Side-chain changes in a minibinder against a Eubacteriales toxin

The target was a toxin from Eubacteriales, possibly a single domain of it: MGVQSTIPEVNSFLEEVKSLVKSGSYDFVPRPKNNLTSLGINFKIALDIILKLTYKDYFNGPKLDNNPNFTGFIWEFGADEEKYQIYIKLKIKDTSRGELLCIMGFHRADSPIKYVYK

The starting binder: SREERIGRALGRAHRLALRVQRTGDPSEFVAFLRRKGLEDHARELESSEATKSPQALLEFFRRVIRAIRAQ

Co-folded model of the target and the binder:
């Protein structure tokens, strides 16, 4: 059963995310769909988009990673562009060296994103 | 403020849950839950029912963050 996160829960997650971006503790996971060039943006712009996320951009999570061998909980956000939406899939990973933000997805949405608080 | 304290507690619970996933050791999370007065949750985590599977831990984490908000 899927349970939507409340605004305080989303804000708490976003605070963690933004702290990790600002400290440089992030990893942009290489995947075929995470081709920023196809969006016409670079890493700096992608990080700026993440830094500007608010609870209004949330639509799903926490949920399990699709790969059962990977840890961390998935949270999903969108960013609205003029003619399309960007799908953003994030998780925070505990490591022996500290927490790491994993940007698991950053690409054009395949279908309309239904926001919870927008 | 109360909102800020709740936000920090939610963030701490999230990081402790992730550490349980990585290490299998719930002891820090148990101690945190007891400090928050969430004794039933602490006992549940100690019993290994909440760590039986990744789904069990996720559902446990969700219950904890809702309980923290209710305080």
């Amino acid at each position: 059963m899927g349970v939507q996160s409340t605004i305080p829960e989303v804000n708490s997650f976003l605070e963690e995310v933004k702290s990790l971006v600002k400290s440089g503790s992030y990893d942009f996971v290489p995947r075929p769909k995470n081709n920023l060039t196809s969006l016409g943006i670079n890493f700096k712009i992608a990080l700026d988009i993440i830094l500007k996320l608010t609870y209004k951009d949330y639509f799903n999570g926490p949920k399990l990673d699709n790969n059962p061998n990977f840890t961390g909980f998935i949270w999903e956000f969108g960013a609205d562009e003029e003619k399309y939406q960007i799908y953003i899939k994030l998780k925070i990973k505990d490591t022996s060296r500290g927490e790491l933000l994993c940007i698991m997805g950053f690409h054009r949405a395949d279908s309309p994103i239904k926001y919870v608080y927008k | 403020s109360r909102e800020e304290r709740i936000g920090r507690a939610l963030g701490r619970a999230h990081r402790l849950a992730l550490r349980v996933q990585r290490t299998g050791d719930p002891s820090e999370f148990v101690a945190f839950l007891r400090r928050k007065g969430l004794e039933d949750h602490a006992r549940e985590l100690e019993s290994s029912e909440a760590t039986k599977s990744p789904q069990a831990l996720l559902e446990f984490f969700r219950r904890v963050i809702r309980a923290i908000r209710a305080q």

All structures and effects on binding described here were predicted by computer, and none was measured at the bench.

The first trial changed proline 54 to isoleucine in the binder's fourth helix, where the proline rested against target Leu64. The result was a large predicted loss of affinity. The variant could not be placed reliably on the target, leaving no contacts to explain why.

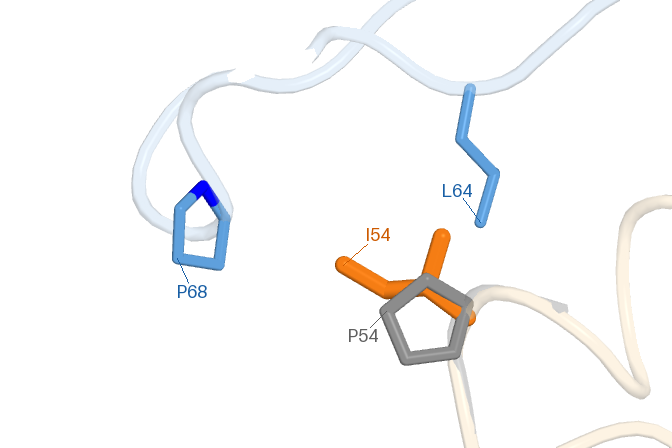
Proline 54 to isoleucine, overlaid on the parent's pose, with the old side chain gray, the new one orange, and target Leu64 and Pro68 blue. The close-ups each come from a single predicted structure, whose polar contacts are dashed; the text counts only contacts that most of the models share.

Trial 2 changed the next binder residue, glutamine 55, to asparagine. The glutamine also touched target Leu64. Shortening it was expected to reduce affinity greatly. No dependable binding arrangement emerged, though the shared amide group suggested that reach mattered.

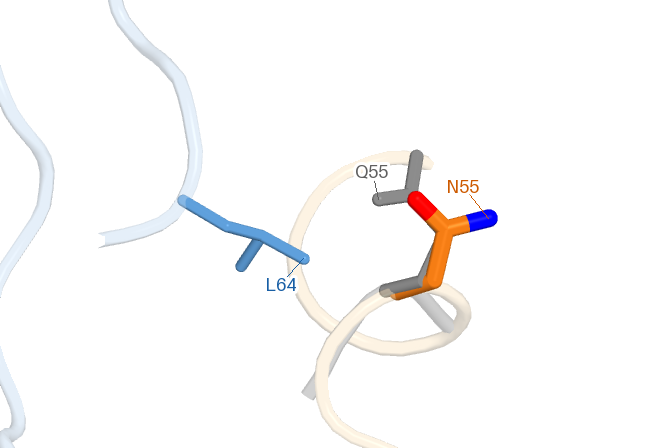
Glutamine 55 to asparagine, beside target Leu64.

Trial 3 changed alanine 17 to tyrosine in the binder's first helix, where the alanine just grazed target Phe73. A large predicted loss followed. The complex was uncertain, but there may have been no room for a ring.

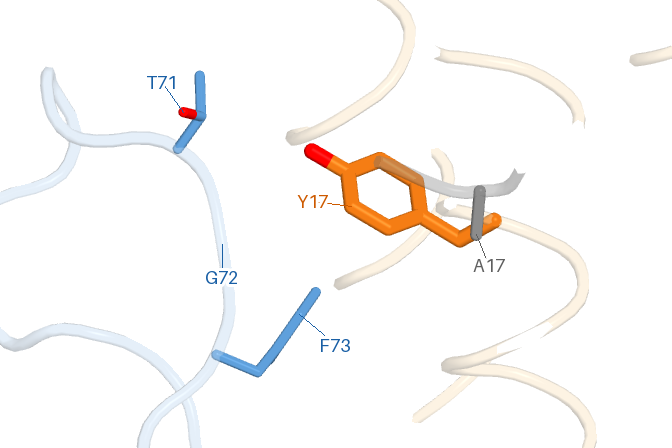
Alanine 17 to tyrosine, with target Thr71, Gly72 and Phe73.

Trial 4 changed arginine 62 to methionine in the fourth helix. The arginine lay against target Val3 and Pro62 and hydrogen-bonded to their backbones. This change was expected to enhance affinity greatly, and the variant became the parent sequence, the basis for further changes. Methionine touched both residues without the hydrogen bonds. Elsewhere, binder Gln55 gained a hydrogen bond to the backbone of target Met1, and binder Leu18 left target Phe73. A nonpolar chain plausibly suited valine and proline, at least in this sequence background.

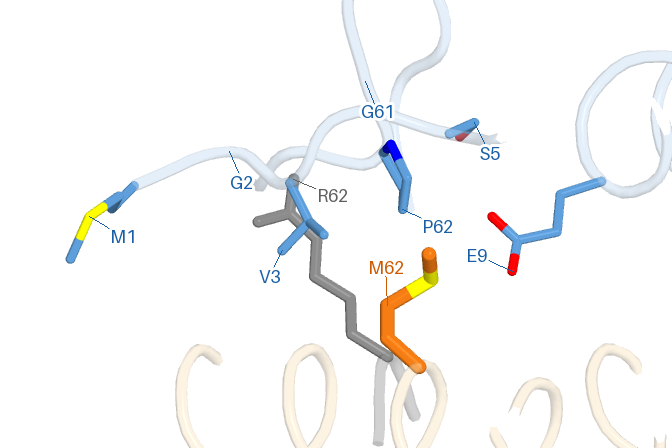
Arginine 62 to methionine, with target residues including Met1, Val3 and Pro62.

Trial 5 changed proline 54 to tyrosine, again at the contact with target Leu64. Predicted affinity fell steeply. Tyrosine kept that contact and reached target Thr71, while binder Gln55 lost its bond to target Met1. Since isoleucine had also fared poorly, proline's compact shape or constrained backbone may have mattered more than added contact.

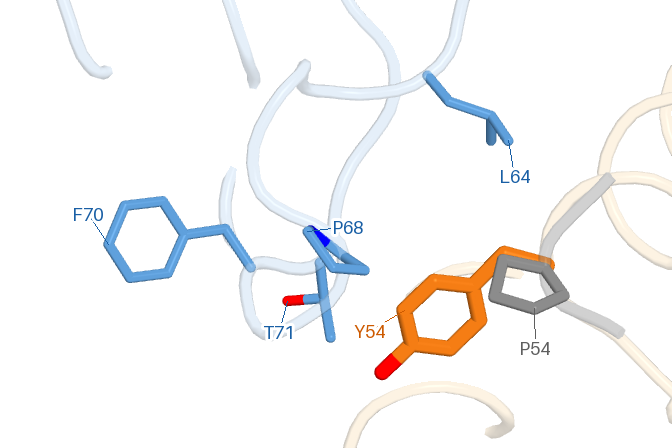
Proline 54 to tyrosine, with target Leu64, Pro68, Phe70 and Thr71.

Trial 6 changed glutamate 59 to arginine, at a fourth-helix position with no consistent target contact. The charge reversal brought a large predicted loss. The binder's placement became uncertain, and the contacts offered no explanation.

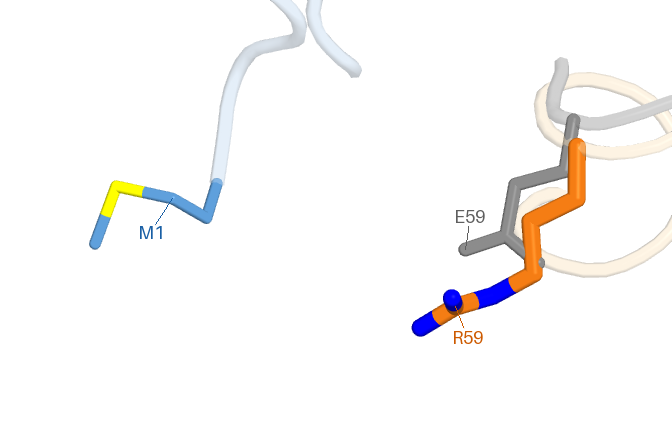
Glutamate 59 to arginine, near target Met1.

Trial 7 changed arginine 66 to lysine in the same helix. The arginine lay along target Glu9, formed a salt bridge with it and hydrogen-bonded to the backbone of target Gln4. The change was expected to reduce affinity sharply. Lysine made no lasting contact, and several contacts shifted elsewhere. Positive charge alone was apparently insufficient, perhaps because arginine's broad guanidinium group could engage both partners at once.

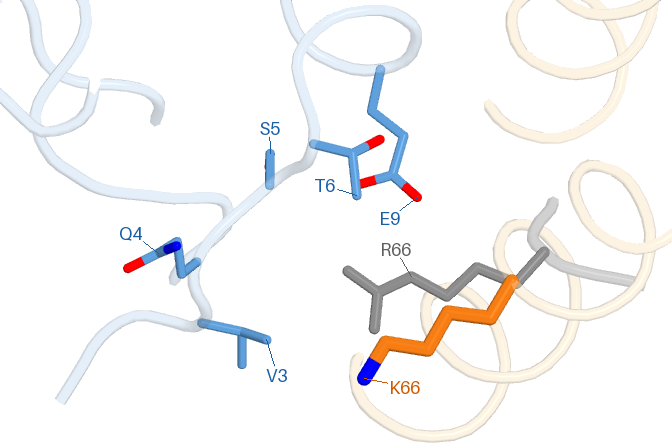
Arginine 66 to lysine, with target residues including Gln4, Thr6 and Glu9.

Trial 8 changed arginine 22 to methionine in the first helix. The arginine touched target Asp94 and Thr95 and formed a salt bridge with the aspartate. The predicted loss was large. Methionine met target Thr71 instead, while binder Leu10 lost its packing with target Ser12, as did binder His14 with target Phe13 and Glu16. Removing the charge pair may have loosened the helix's seating.

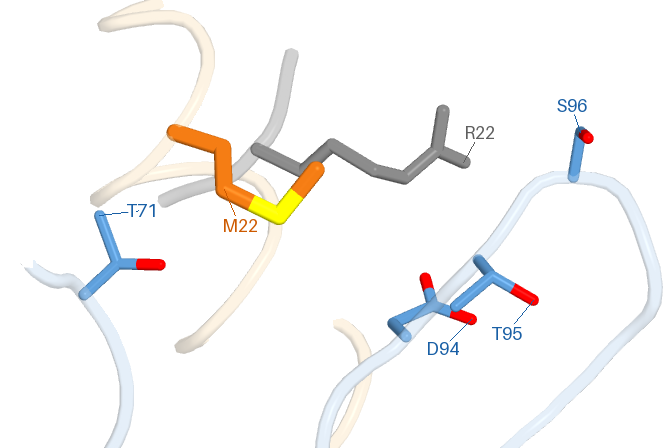
Arginine 22 to methionine, with target Thr71, Asp94, Thr95 and Ser96.

Trial 9 changed the same salt-bridging arginine 22 to histidine. This was expected to reduce affinity, though less severely. Histidine held no regular contact with the target. Both replacements pointed to a need for a long, positive side chain opposite target Asp94.

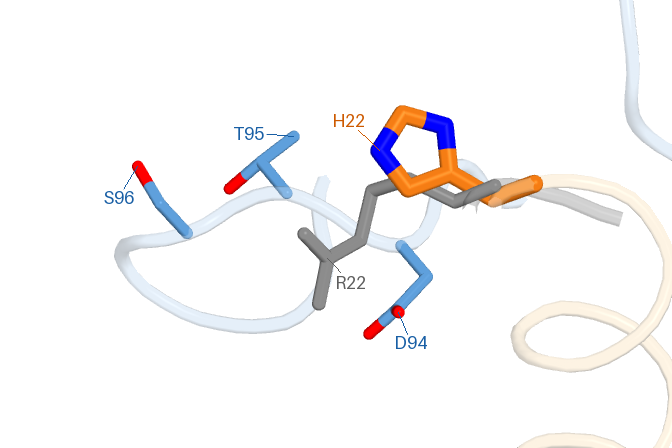
Arginine 22 to histidine, with target Asp94, Thr95 and Ser96.

Trial 10 changed leucine 18 to phenylalanine in the first helix, where leucine nestled against target Gly72 and Ile92. A large predicted loss resulted. Without a trustworthy model of the complex, crowding by the rigid ring was only a possible cause.

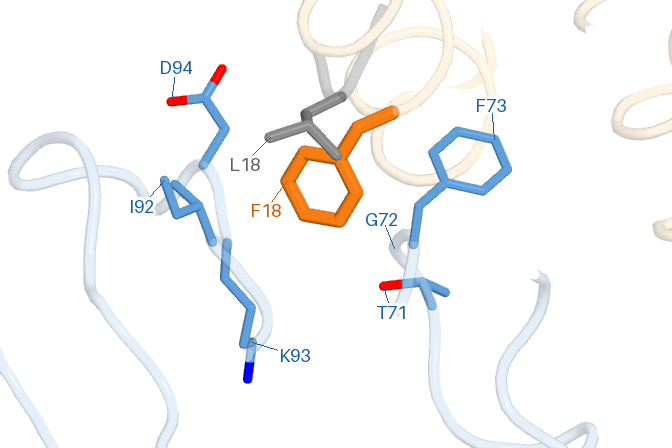
Leucine 18 to phenylalanine, with target residues including Gly72, Phe73 and Ile92.

Trial 11 changed isoleucine 65 to methionine in the fourth helix, where isoleucine leaned on target Glu9. It gave a predicted gain and joined Met62 in the parent sequence. Methionine still touched Glu9. The backbone of binder Gly11 regained a hydrogen bond to target Ser12 and binder Leu18 returned to target Phe73, although binder Gln55 lost its bond to target Met1. The flexible, unbranched chain may have let the first helix settle better.

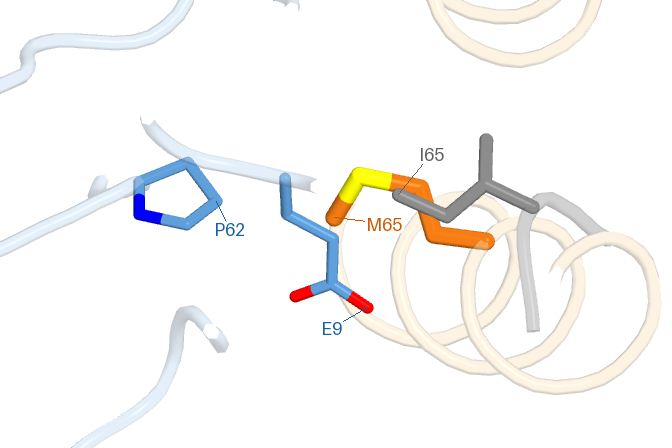
Isoleucine 65 to methionine, with target Glu9 and Pro62.

Trial 12 changed methionine 62 to arginine, restoring the starting residue where methionine now touched only target Pro62. Predicted affinity was about the same, and the parent sequence kept methionine. Arginine contacted target Val3 and Pro62, and binder Phe61 and Met65 also reached that proline. Methionine's earlier advantage therefore seemed to depend on which residue occupied binder position 65.

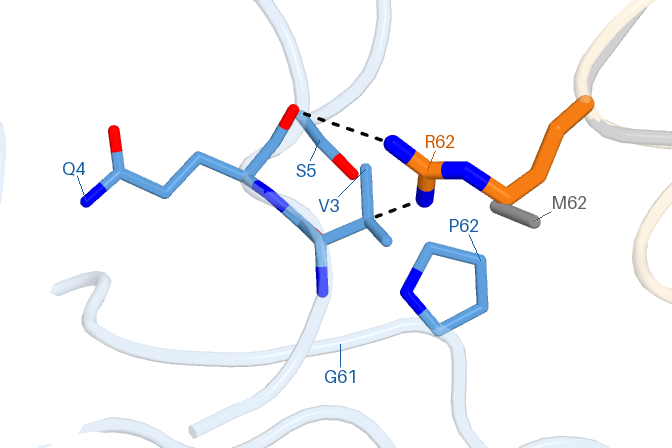
Methionine 62 to arginine, with target residues including Val3 and Pro62.

Trial 13 changed glycine 11 to tyrosine in the first helix, where the glycine backbone hydrogen-bonded to target Ser12. The change was expected to reduce affinity substantially. The bond survived and the ring added contact with target Glu16, so the contacts alone did not explain the loss. The bulk may have hindered the helix's close approach.

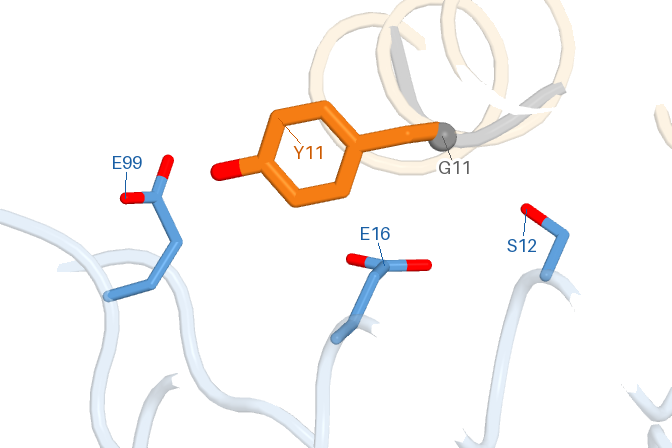
Glycine 11 to tyrosine, with target Ser12, Glu16 and Glu99.

Trial 14 changed leucine 58 to tryptophan in the fourth helix. Leucine sat among target Pro62, Lys63, Leu64 and Phe73. The outcome was a large predicted loss. Tryptophan traded target Pro62 and Lys63 for Met1 and Val3. Binder His14 left target Glu16 and met Phe73, and binder Leu10 left target Ser12. The larger ring probably displaced the binder, at a cost that a new salt bridge from binder Arg69 to target Glu9 did not offset.

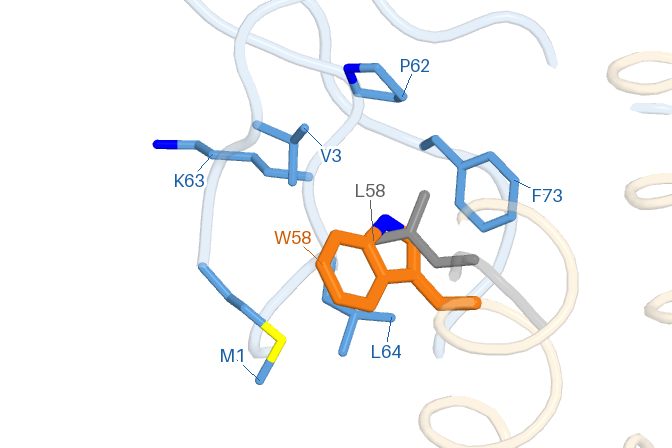
Leucine 58 to tryptophan, with target Met1, Val3, Pro62, Lys63, Leu64 and Phe73.

Trial 15 changed arginine 15 to histidine in the first helix, where arginine rested against target Glu99. Expected affinity hardly moved, and the parent sequence stood. Histidine kept the contact and added a hydrogen bond to Glu99. Losses elsewhere may have balanced this, including the salt bridge from binder Arg19 to target Asp94.

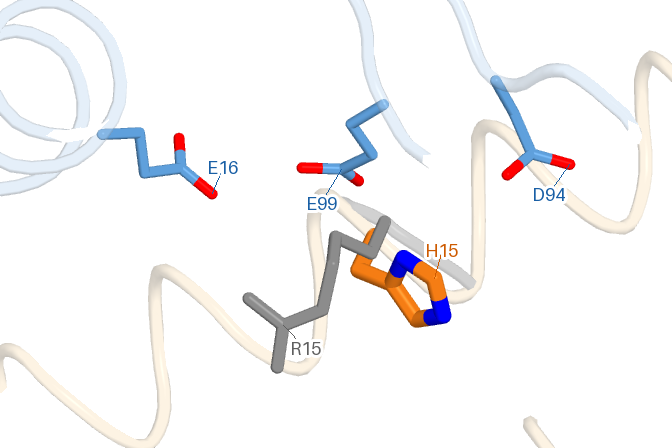
Arginine 15 to histidine, with target Glu16, Asp94 and Glu99.

Trial 16 changed arginine 19 to leucine, one helical turn along, where arginine formed that bridge to target Asp94. There was a predicted loss. Leucine only brushed the aspartate, and the missing charge attraction was the likely cause.

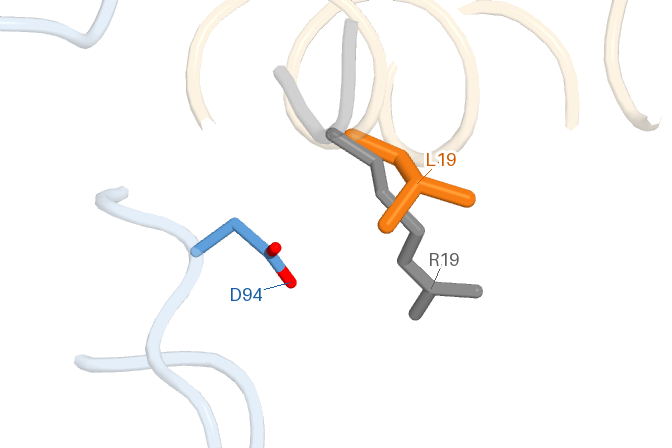
Arginine 19 to leucine, beside target Asp94.

Trial 17 changed phenylalanine 61 to valine in the fourth helix, where the ring met target Phe73. This was expected to reduce affinity greatly. Valine scarcely reached Phe73, and binder His14 lost its packing with target Glu16. The smaller side chain probably left a gap in the hydrophobic contact.

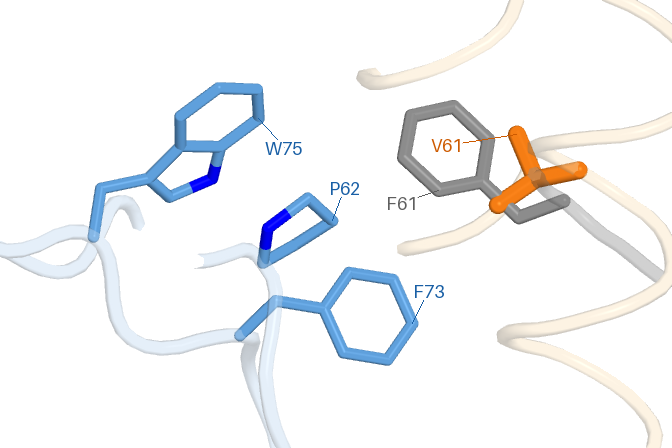
Phenylalanine 61 to valine, with target Pro62, Phe73 and Trp75.

Trial 18 changed arginine 69 to valine near the binder's C-terminus, where arginine touched target Thr6, Pro8 and Glu9. The change was expected to enhance affinity and entered the parent sequence. Valine retained target Pro8 and Glu9, and binder Met65 reached target Pro62, though binder Arg19 lost its bridge to target Asp94. Arg69 had formed no salt bridge in the parent, so a compact nonpolar group may have covered this patch at less cost in flexibility.

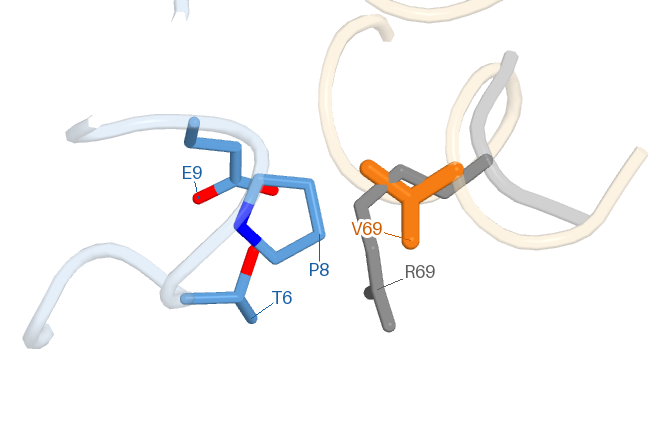
Arginine 69 to valine, with target Thr6, Pro8 and Glu9.

Trial 19 changed phenylalanine 29 to tyrosine in the second helix, at a position lacking any persistent target contact. Predicted affinity was essentially unchanged, and phenylalanine stayed. Tyrosine also kept clear of the target, which probably explained why its hydroxyl mattered little.

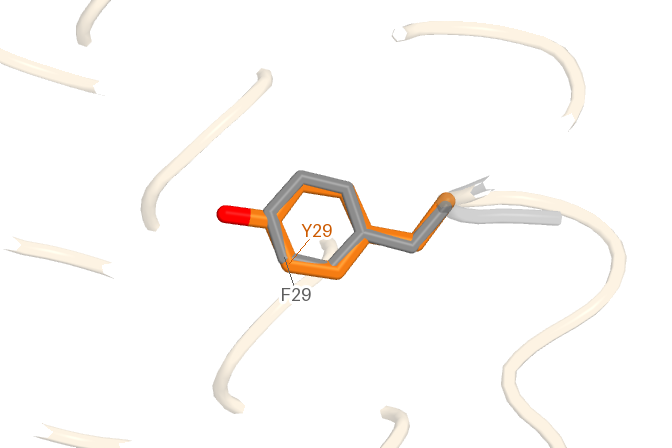
Phenylalanine 29 to tyrosine, with no target residue near enough to show.

The best design carried arginine 62 to methionine, isoleucine 65 to methionine and arginine 69 to valine. It had a confidently modelled interface and a large predicted gain over the start.

Its sequence was: SREERIGRALGRAHRLALRVQRTGDPSEFVAFLRRKGLEDHARELESSEATKSPQALLEFFMRVMRAIVAQ

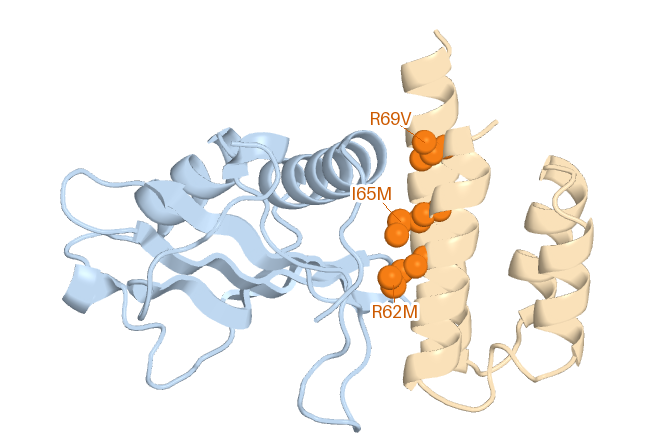
The final complex, with the target pale blue, the binder pale orange and the side chains that differ from the start as orange spheres.

Against this target, the predictions favored a closely fitted hydrophobic center built from the binder's first and fourth helices. Binder Leu18, Leu58 and Phe61 gathered around target Phe73, and enlarging either leucine or shrinking the phenylalanine was disfavored. Small residues were preferred at binder positions 11 and 17, as were binder Pro54 and Gln55 beside target Leu64. Binder His14 and Gln21 hydrogen-bonded to target Glu16 and the Gly72 backbone, respectively, but were never varied.

Around that center, the predictions favored arginine at binder positions 22 and 66, facing target Asp94 and Glu9, and at position 19, although its bridge was absent from the final model. They preferred methionine at binder position 65 and valine at 69, while 62 accepted methionine or arginine once Met65 was present. The changes to avoid were adding aromatic bulk at close contacts, removing salt-bridging arginines and replacing binder Glu59 with arginine, since neither an extra contact nor the lack of any contact protected a change from a predicted loss.